Sequence changes in a minibinder against a DUF6285 domain-containing protein

The target is a DUF6285 domain-containing protein from Gammaproteobacteria, or possibly one domain of it: MYSAPPHAQEMISALSRFIRNDVIPQLQPYQQFQSKVAINLLEILRREFHSRGEISERQRQRLQRILDSEVDDLAQLNSQLLDKLRGGDVTCTDMLVKRHIQQSLEENLSISNPRWLEPY

The starting binder is a 75-residue helical design: PDFLSDSDDRELRSALKIVLRALRDGDVDEKQIRSLREALADFKRFAKKHGPLFGPVIDSFATLFELAFELITSS

Co-folded model of the target and the binder:
Amino acid sequence: MYSAPPHAQEMISALSRFIRNDVIPQLQPYQQFQSKVAINLLEILRREFHSRGEISERQRQRLQRILDSEVDDLAQLNSQLLDKLRGGDVTCTDMLVKRHIQQSLEENLSISNPRWLEPY
Amino acid sequence: PDFLSDSDDRELRSALKIVLRALRDGDVDEKQIRSLREALADFKRFAKKHGPLFGPVIDSFATLFELAFELITSS
């Protein structure tokens, strides 16, 4: 539950800027590498806090439509889709399923590695 | 807490590119299917290794990889 001021995303951004701008220039090369890894972790967390709720809701709604299901749990919906694919009830020609999986991969990538979504 | 090494990041990025290209193009041969199967195994291993730290993000990726693999390999 995120209810504290300042917003968690703003606090993470401030930490990232401090480490990048004020700390890293003072460090030896091996410490610079470790600090850049820490910044990547903070940026992933920032995007998680910012986007996960909205992304999960979109993925849930698409799956509920595809599966004609009232289940709210995303993990359960994904398990239902997997079972239908393995059982042959849904095939590779189902464009809604194909688009949903592609969109879901891109949505999750926007949290973990958004630069991979850039053209080129 | 540990973060993905450069080699782990490169490996995951490569696996993701293979999956996305296969979904987009839809033309996948047996060599590409083996690569997809290996990529799925890699994601499951990484999700197990890093789950305490980034579980929801990594698990969600591994789940989507499994769905993509089943879709691409189903007839």

The site is mostly helical. Helix 3 of the binder lies along a largely hydrophobic surface that includes target Leu82, Leu85, Ile101, Leu105 and Leu109, with target Glu48, Arg86 and Asn108 among its polar neighbours. Helix 1 reaches target Gln102 and Trp116, while the binder's N-terminal loop and helix 2 meet the target around Leu41.

All structures and binding outcomes here are computational estimates, and none has been measured. Each round alters the parent, meaning the best design up to that point.

Round 1. L71F changes a helix 3 leucine that rests against target Leu85, Cys92, Lys98 and Ile101. The variant is predicted to bind more tightly and becomes the parent. Phe71 keeps those partners and adds target Thr91, Asp94 and Val97. The larger ring probably fills a recess between the target's helices and loop that leucine only partly occupies.

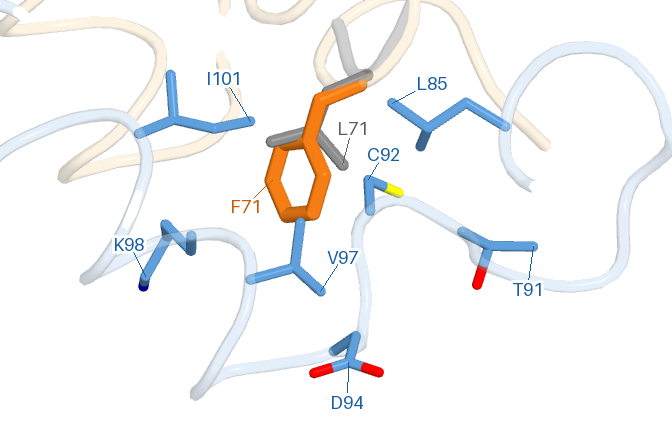
L71F beside target Leu85, Thr91, Cys92, Val97, Lys98 and Ile101, with the old side chain gray, the new one orange and target residues blue. Only one of the repeated predictions is pictured each time, with dashes for its possible hydrogen bonds; a bond that most other predictions lack is treated as absent in the text.

Round 2. E66W replaces a helix 3 glutamate that lies against target Leu82 and forms a salt bridge with target Arg86. Predicted affinity decreases, and the parent stands. Trp66 cannot form the bridge and only grazes Leu82, so it appears to give up a charge pair without gaining useful hydrophobic contact.

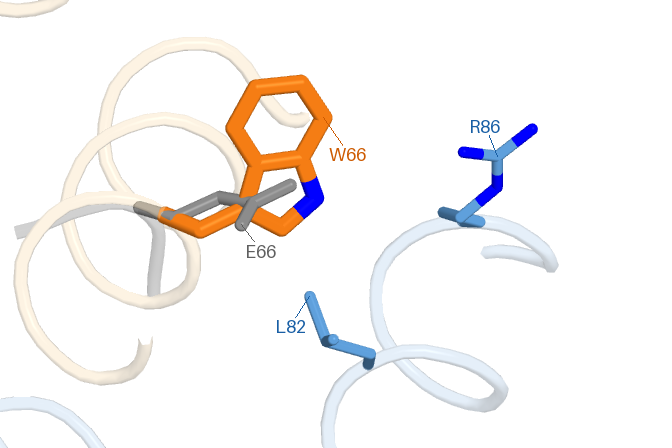
E66W with target Leu82 and Arg86.

Round 3. F65H alters a helix 3 phenylalanine in contact with target Leu105. The predicted effect is strongly negative, and the change is dropped. The complex can no longer be modelled reliably, so the contacts of His65 are unknown. A smaller, more polar ring may be poorly suited to burial beside a leucine.

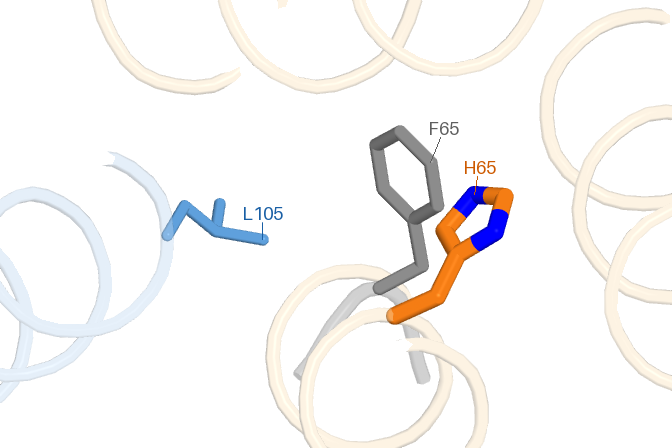
F65H with target Leu105.

Round 4. V57E places an acid in helix 3, where valine only brushes target Glu48, Arg52, Ile111 and Ser112. Predicted affinity is essentially unchanged, and the parent is retained. Glu57 sits near the like charge of Glu48 and finds no compensating partner, although this seems to cost little.

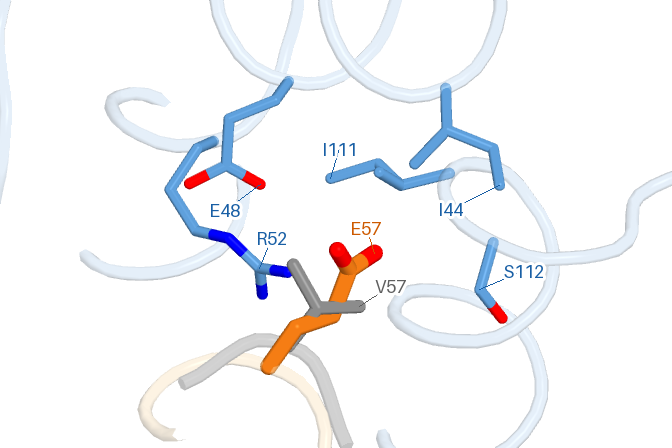
V57E among target Ile44, Glu48, Arg52, Ile111 and Ser112.

Round 5. A68W enlarges a helix 3 alanine that has marginal contact with target Ile101. This design is predicted to bind more weakly and is set aside. Its placement on the target is too uncertain to interpret, but there may simply be no room for an indole ring here.

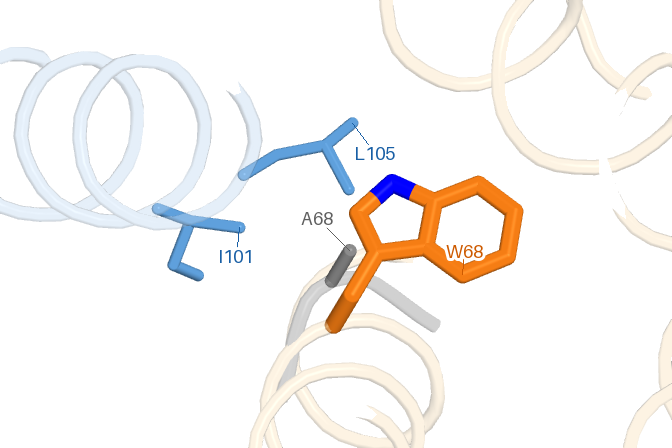
A68W with target Ile101 and Leu105.

Round 6. D2Y changes an aspartate in the N-terminal loop that lightly touches target Asn40. The predicted effect is neutral, so Asp2 stays. Tyr2 settles against target Leu41, while binder Asp9 and Lys17 lose contact with target Trp116 and Tyr120, respectively. The gain and losses may cancel.

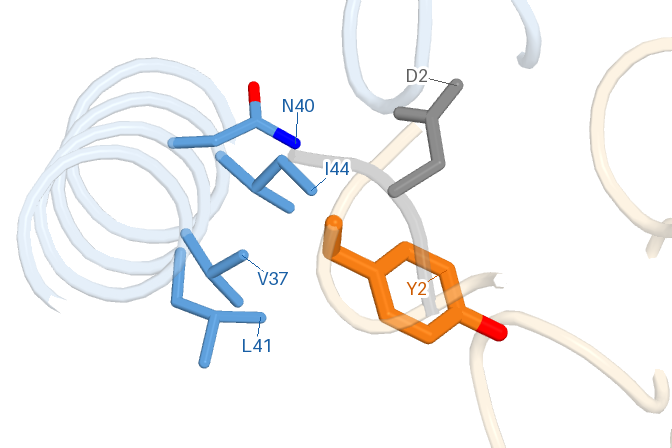
D2Y near target Val37, Asn40, Leu41 and Ile44, with the old binder laid onto the new pose.

Round 7. L12M and L20R change two helix 1 leucines, the first against target Trp116 and the second against target Leu105. Predicted affinity increases, and both changes are carried forward. Met12 maintains the Trp116 contact, while Arg20 trades hydrophobic packing for a salt bridge with target Glu106. The charge pair is a plausible source of the gain, but neither change is tested alone.

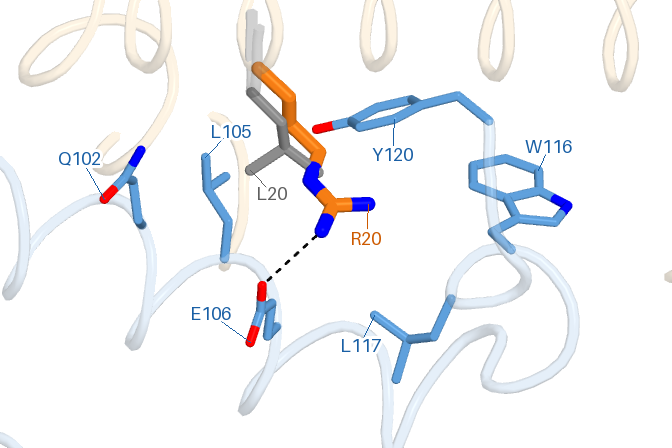
L20R with target Gln102, Leu105, Glu106 and Trp116.

Round 8. R13Q removes the charge from a helix 1 residue that lies against target Trp116. The variant is predicted to bind more weakly, and Arg13 is kept. Gln13 still touches the tryptophan, so the contacts do not explain the loss. Arginine's length, or the attraction of its positive charge to an aromatic ring, may matter.

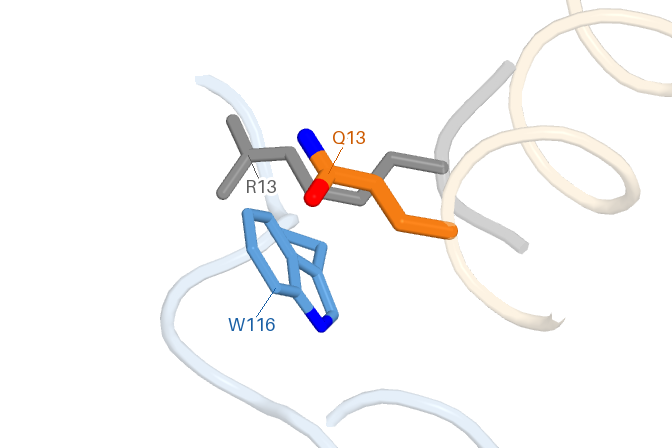
R13Q with target Trp116.

Round 9. L23I, S60L and F61I are made together. In helix 1, Leu23 contacts target Ile101 and Gln102 and has a backbone hydrogen bond to target Lys98. In helix 3, Ser60 skims target Asn108, and Phe61 meets target Asn108 and Leu109. The predicted effect is positive, and this variant becomes the parent. Ile23 retains only Gln102, Leu60 lies loosely near Asn108 and target Arg52, and Ile61 adds target Leu105. Binder Phe3 shifts from target Ile44 toward Phe33 and Val37, and binder Arg13 gains a hydrogen bond to the backbone of target Arg115. The binder may be seated better overall, though no single change can be credited.

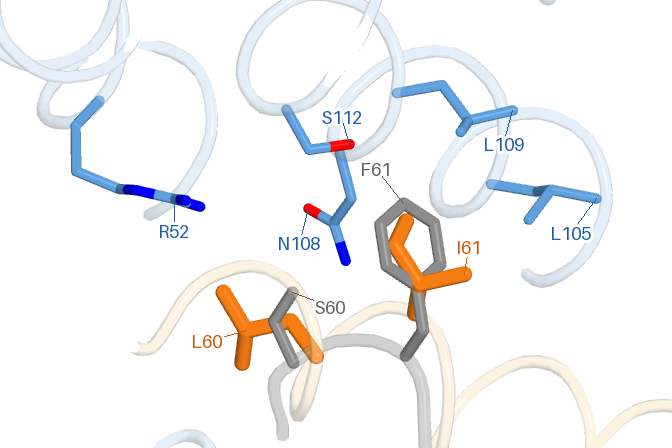
F61I and S60L with target Arg52, Leu105, Asn108, Leu109 and Ser112.

Round 10. S5L changes a serine in the N-terminal loop that has no consistent contact with the target. Predicted affinity falls, and the change is discarded. Leu5 finds no steady partner either. Binder Phe54 gains target Leu41, but binder Pro1 leaves target Asn40 and binder Phe3 leaves target Phe33 and Val37, suggesting an indirect effect through the loop's shape.

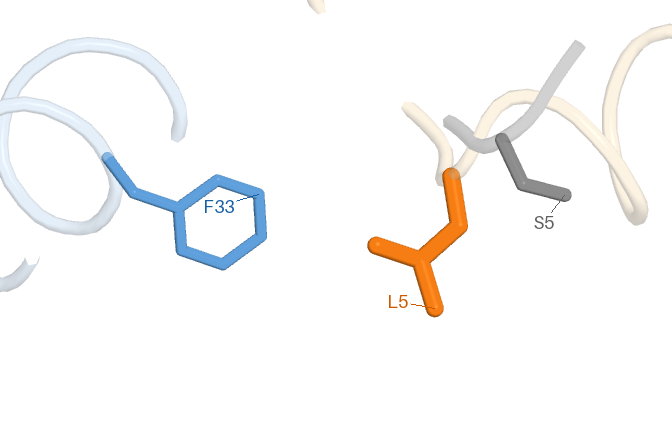
S5L with target Phe33.

Round 11. F71I replaces the helix 3 ring lodged among target Leu85, Thr91, Cys92, Val97, Lys98 and Ile101. The design is predicted to bind much more weakly, so Phe71 remains. Ile71 reaches only Leu85 and Ile101, and other helix 3 contacts go too, including the bridge from binder Glu66 to target Arg86. Together with round 1, this suggests that the recess needs reach and bulk as well as hydrophobicity.

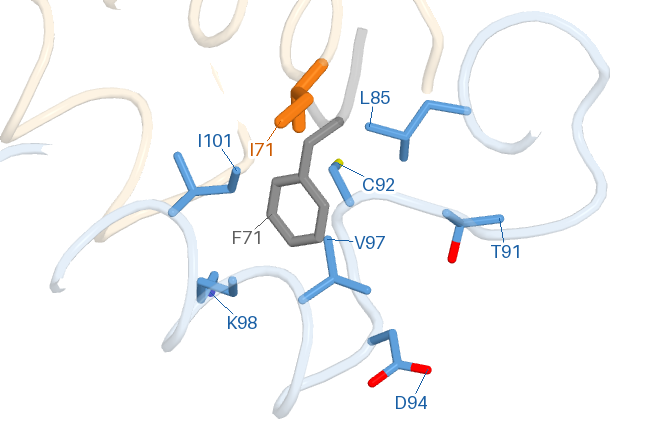
F71I with target Leu85, Thr91, Cys92, Val97, Lys98 and Ile101.

Round 12. F3Q, F54M and L60A alter separate parts of the binder. Phe3 in the loop lies against target Phe33, Val37 and Asn40, Phe54 in helix 2 against target Ile44 and Asn113, and Leu60 in helix 3 loosely near target Arg52 and Asn108. Predicted affinity decreases sharply, and none is kept. Each replacement makes only glancing contact, and binder Phe46 also loses target Trp116. Removing both aromatic rings is a likely cause, but the individual costs cannot be separated.

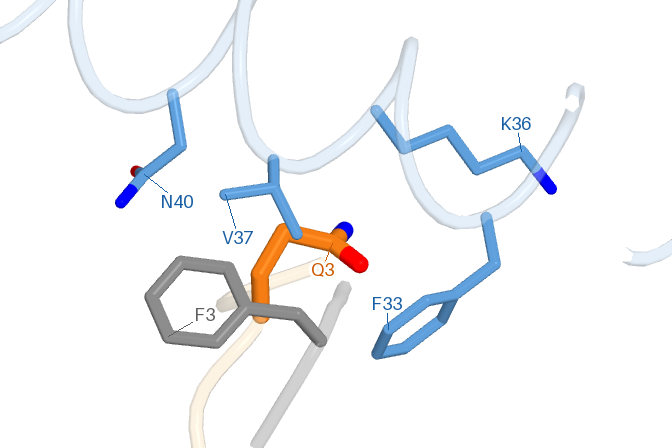
F3Q with target Phe33, Lys36, Val37 and Asn40.

Round 13. L60D puts an acid in place of the helix 3 leucine that brushes target Arg52 and Asn108. The design is predicted to bind about as tightly as the parent, which is retained. Asp60 forms a salt bridge with Arg52, while binder Ile61 loses target Leu105. That loss, or the cost of stripping water from the charges, may offset the bridge.

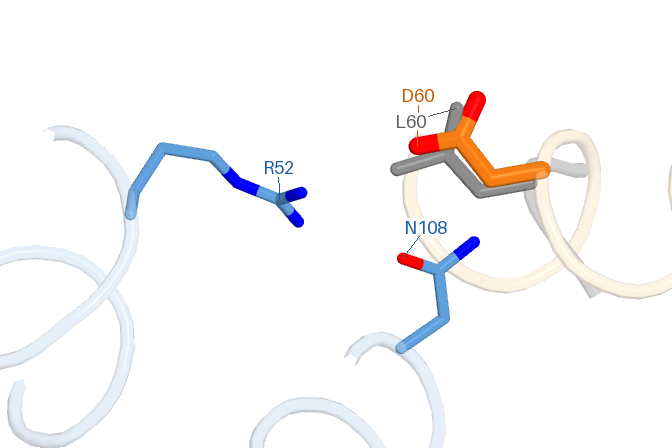
L60D with target Arg52 and Asn108.

Round 14. M12W enlarges the helix 1 methionine resting on target Trp116. The predicted effect is negative, and Met12 stays. Trp12 still meets Trp116, but the surroundings rearrange: binder Leu53 and Phe54 gain target Leu41, while binder Pro1 loses target Asn40 and binder Phe3 loses target Phe33. The rigid ring may displace neighbours that leucine and methionine leave undisturbed.

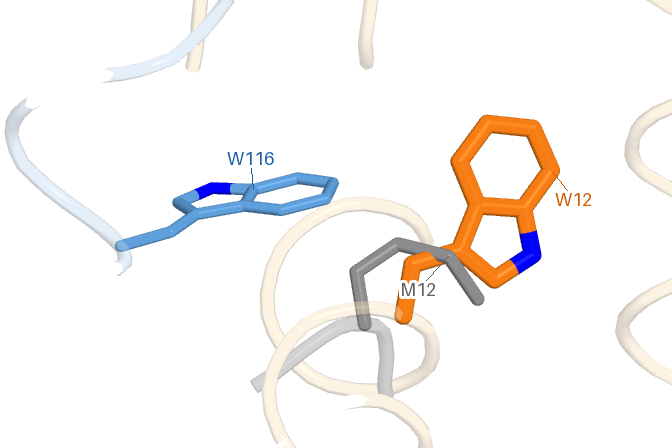
M12W with target Trp116.

Round 15. L64D substitutes an acid for a helix 3 leucine in contact with target Ser104, Leu105 and Asn108. The variant is predicted to bind more tightly and takes over as the parent. Asp64 forms hydrogen bonds with Ser104, Asn108 and the backbone of Leu105, while staying close against Ser104 and Leu105. This patch offers polar groups that leucine cannot satisfy, and bonding to them probably repays the cost of burying a carboxylate.

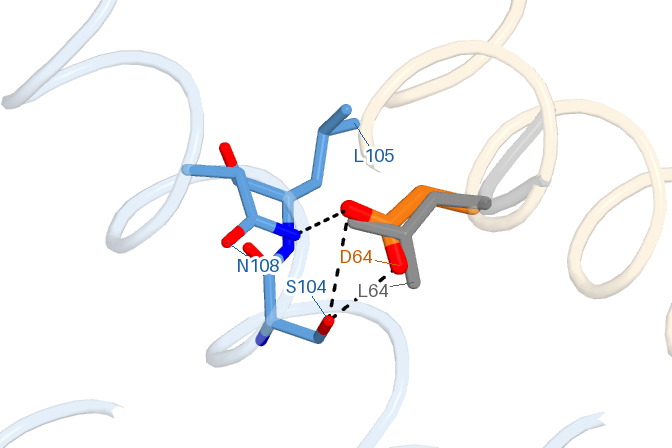
L64D with target Ser104, Leu105 and Asn108.

Round 16. F54W enlarges the helix 2 ring that contacts target Ile44 and Asn113. Predicted affinity decreases, and the parent is unchanged. Trp54 has the same partners, and the binder even gains contacts elsewhere, with target Asn113 and the backbone of target Glu118. These contacts leave the decline unexplained.

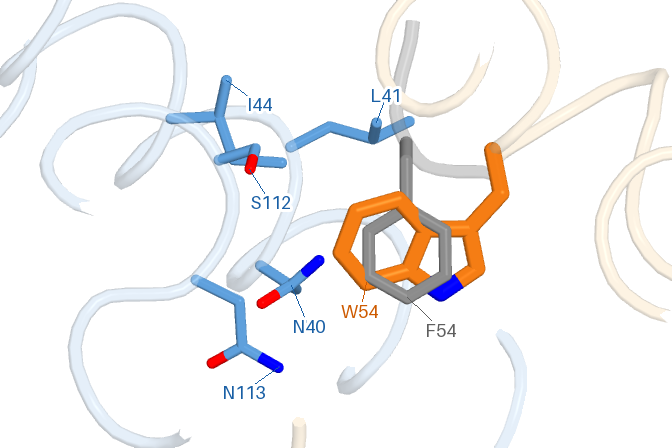
F54W with target Asn40, Leu41, Ile44, Ser112 and Asn113.

Round 17. V57E is made in the current parent, where helix 3 Val57 lies against target Ile111 and Ser112. Predicted affinity increases, and the change is adopted. Glu57 is still close to the like charge of target Glu48, but it now forms a salt bridge with target Arg52 and rests against Glu48 and Ile111. Binder Phe54 also leaves target Ile44, gaining target Trp116 and a backbone hydrogen bond to Ser112. The same change has no clear predicted effect in round 4, so the intervening changes have probably brought Arg52 within reach.

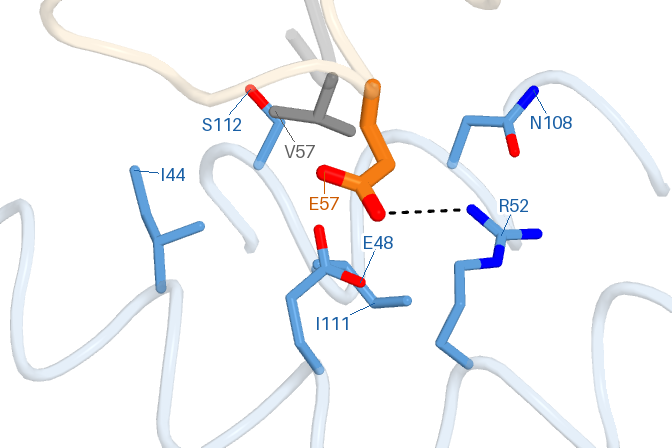
V57E with target Ile44, Glu48, Arg52, Asn108, Ile111 and Ser112.

Round 18. F3Y, F46I and F54Y each replace a phenylalanine. Phe3 in the loop contacts target Phe33, Lys36, Val37 and Asn40. In helix 2, Phe46 and Phe54 both meet target Trp116, and Phe54 also engages target Ser112 and Asn113. The combination is predicted to bind more weakly and is not kept. Tyr3 preserves the old contacts, but Ile46 has no steady partner, Tyr54 only grazes Val37, and binder Glu57 loses its bridge to target Arg52. The helix 2 changes look the likelier cause, though neither is isolated.

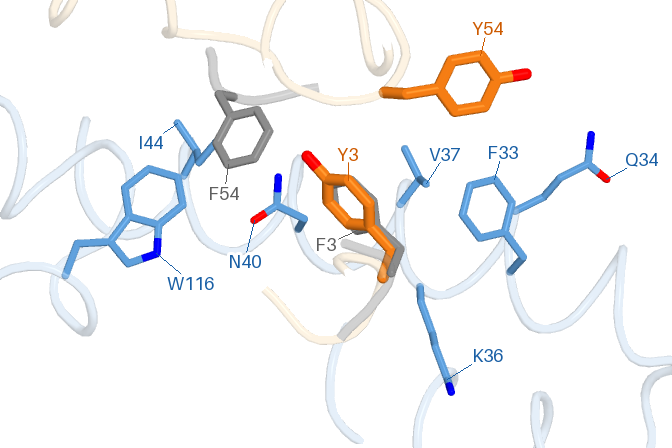
F3Y and F54Y with target Phe33, Lys36, Val37, Asn40, Ile44 and Trp116.

Round 19. I61Y changes the helix 3 isoleucine set against target Asn108 and Leu109. The predicted effect is strongly negative, and Ile61 is retained. Tyr61 keeps Leu109 but turns toward target Ser112 and Trp116, while binder Phe46 loses Trp116 and binder Phe54 loses its backbone bond to Ser112. Since earlier parents accommodate phenylalanine here, the difficulty may be the hydroxyl group, or crowding in the altered interface, rather than the ring itself.

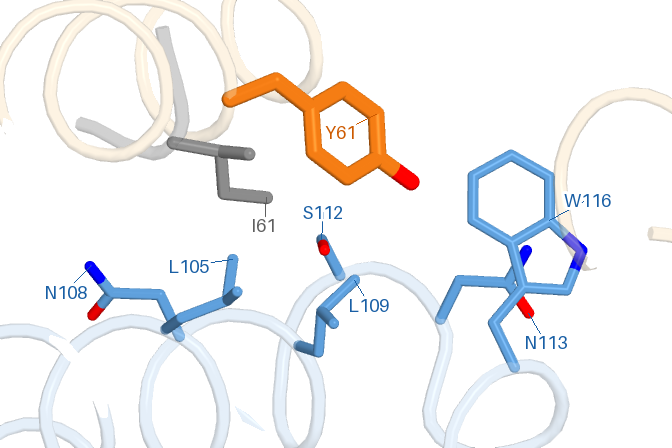
I61Y with target Leu105, Asn108, Leu109, Ser112, Asn113 and Trp116.

The best design is the parent from round 17, which carries L12M, L20R, L23I, V57E, S60L, F61I, L64D and L71F. It is predicted to bind much more tightly than the starting binder, and its interface is modelled with confidence. Its sequence is: PDFLSDSDDREMRSALKIVRRAIRDGDVDEKQIRSLREALADFKRFAKKHGPLFGPEIDLIATDFELAFEFITSS

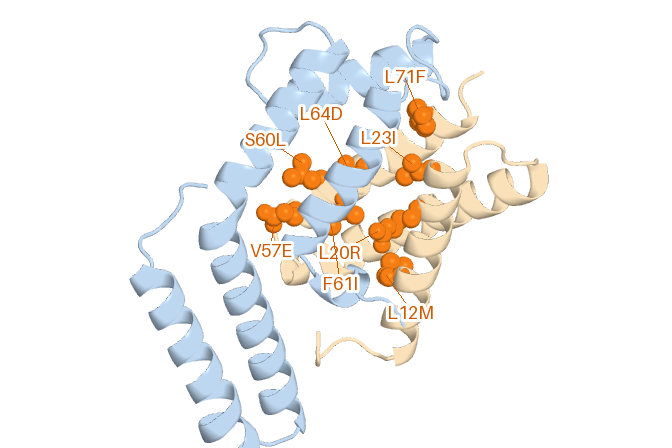
The whole final complex, with the target pale blue, the binder pale orange and the side chains that differ from the start as orange spheres.

Against this target, the predictions favor a binder whose helix 3 carries much of the interface. They favor phenylalanine at binder position 71, in the recess by target Leu85, Cys92 and Val97, and at position 65, beside target Leu105. Hydrophobic side chains at binder positions 61 and 67 complete this face, with a small residue at 68. Polar partners are favored where the target offers a match: binder Asp64 for target Ser104 and Asn108, binder Glu66 and Glu70 for target Arg86, and binder Glu57 for target Arg52, provided its surroundings let the bridge form. Binder Arg20 pairs with target Glu106, although its separate contribution is untested.

Around target Trp116, the predictions favor methionine over tryptophan at binder position 12 and arginine over glutamine at 13. They also support keeping binder Phe46 and Phe54 there, and an aromatic ring at position 3 against target Phe33 and Val37, though much of that evidence comes from combined changes. They disfavor tryptophan at binder positions 54, 66 and 68, tyrosine at 61, histidine at 65, isoleucine at 71 and leucine at 5. A new contact does not ensure a predicted gain, as Tyr2 and Asp60 of the binder show. The favored side chains suit the local space and polarity while leaving the main neighbouring contacts in place.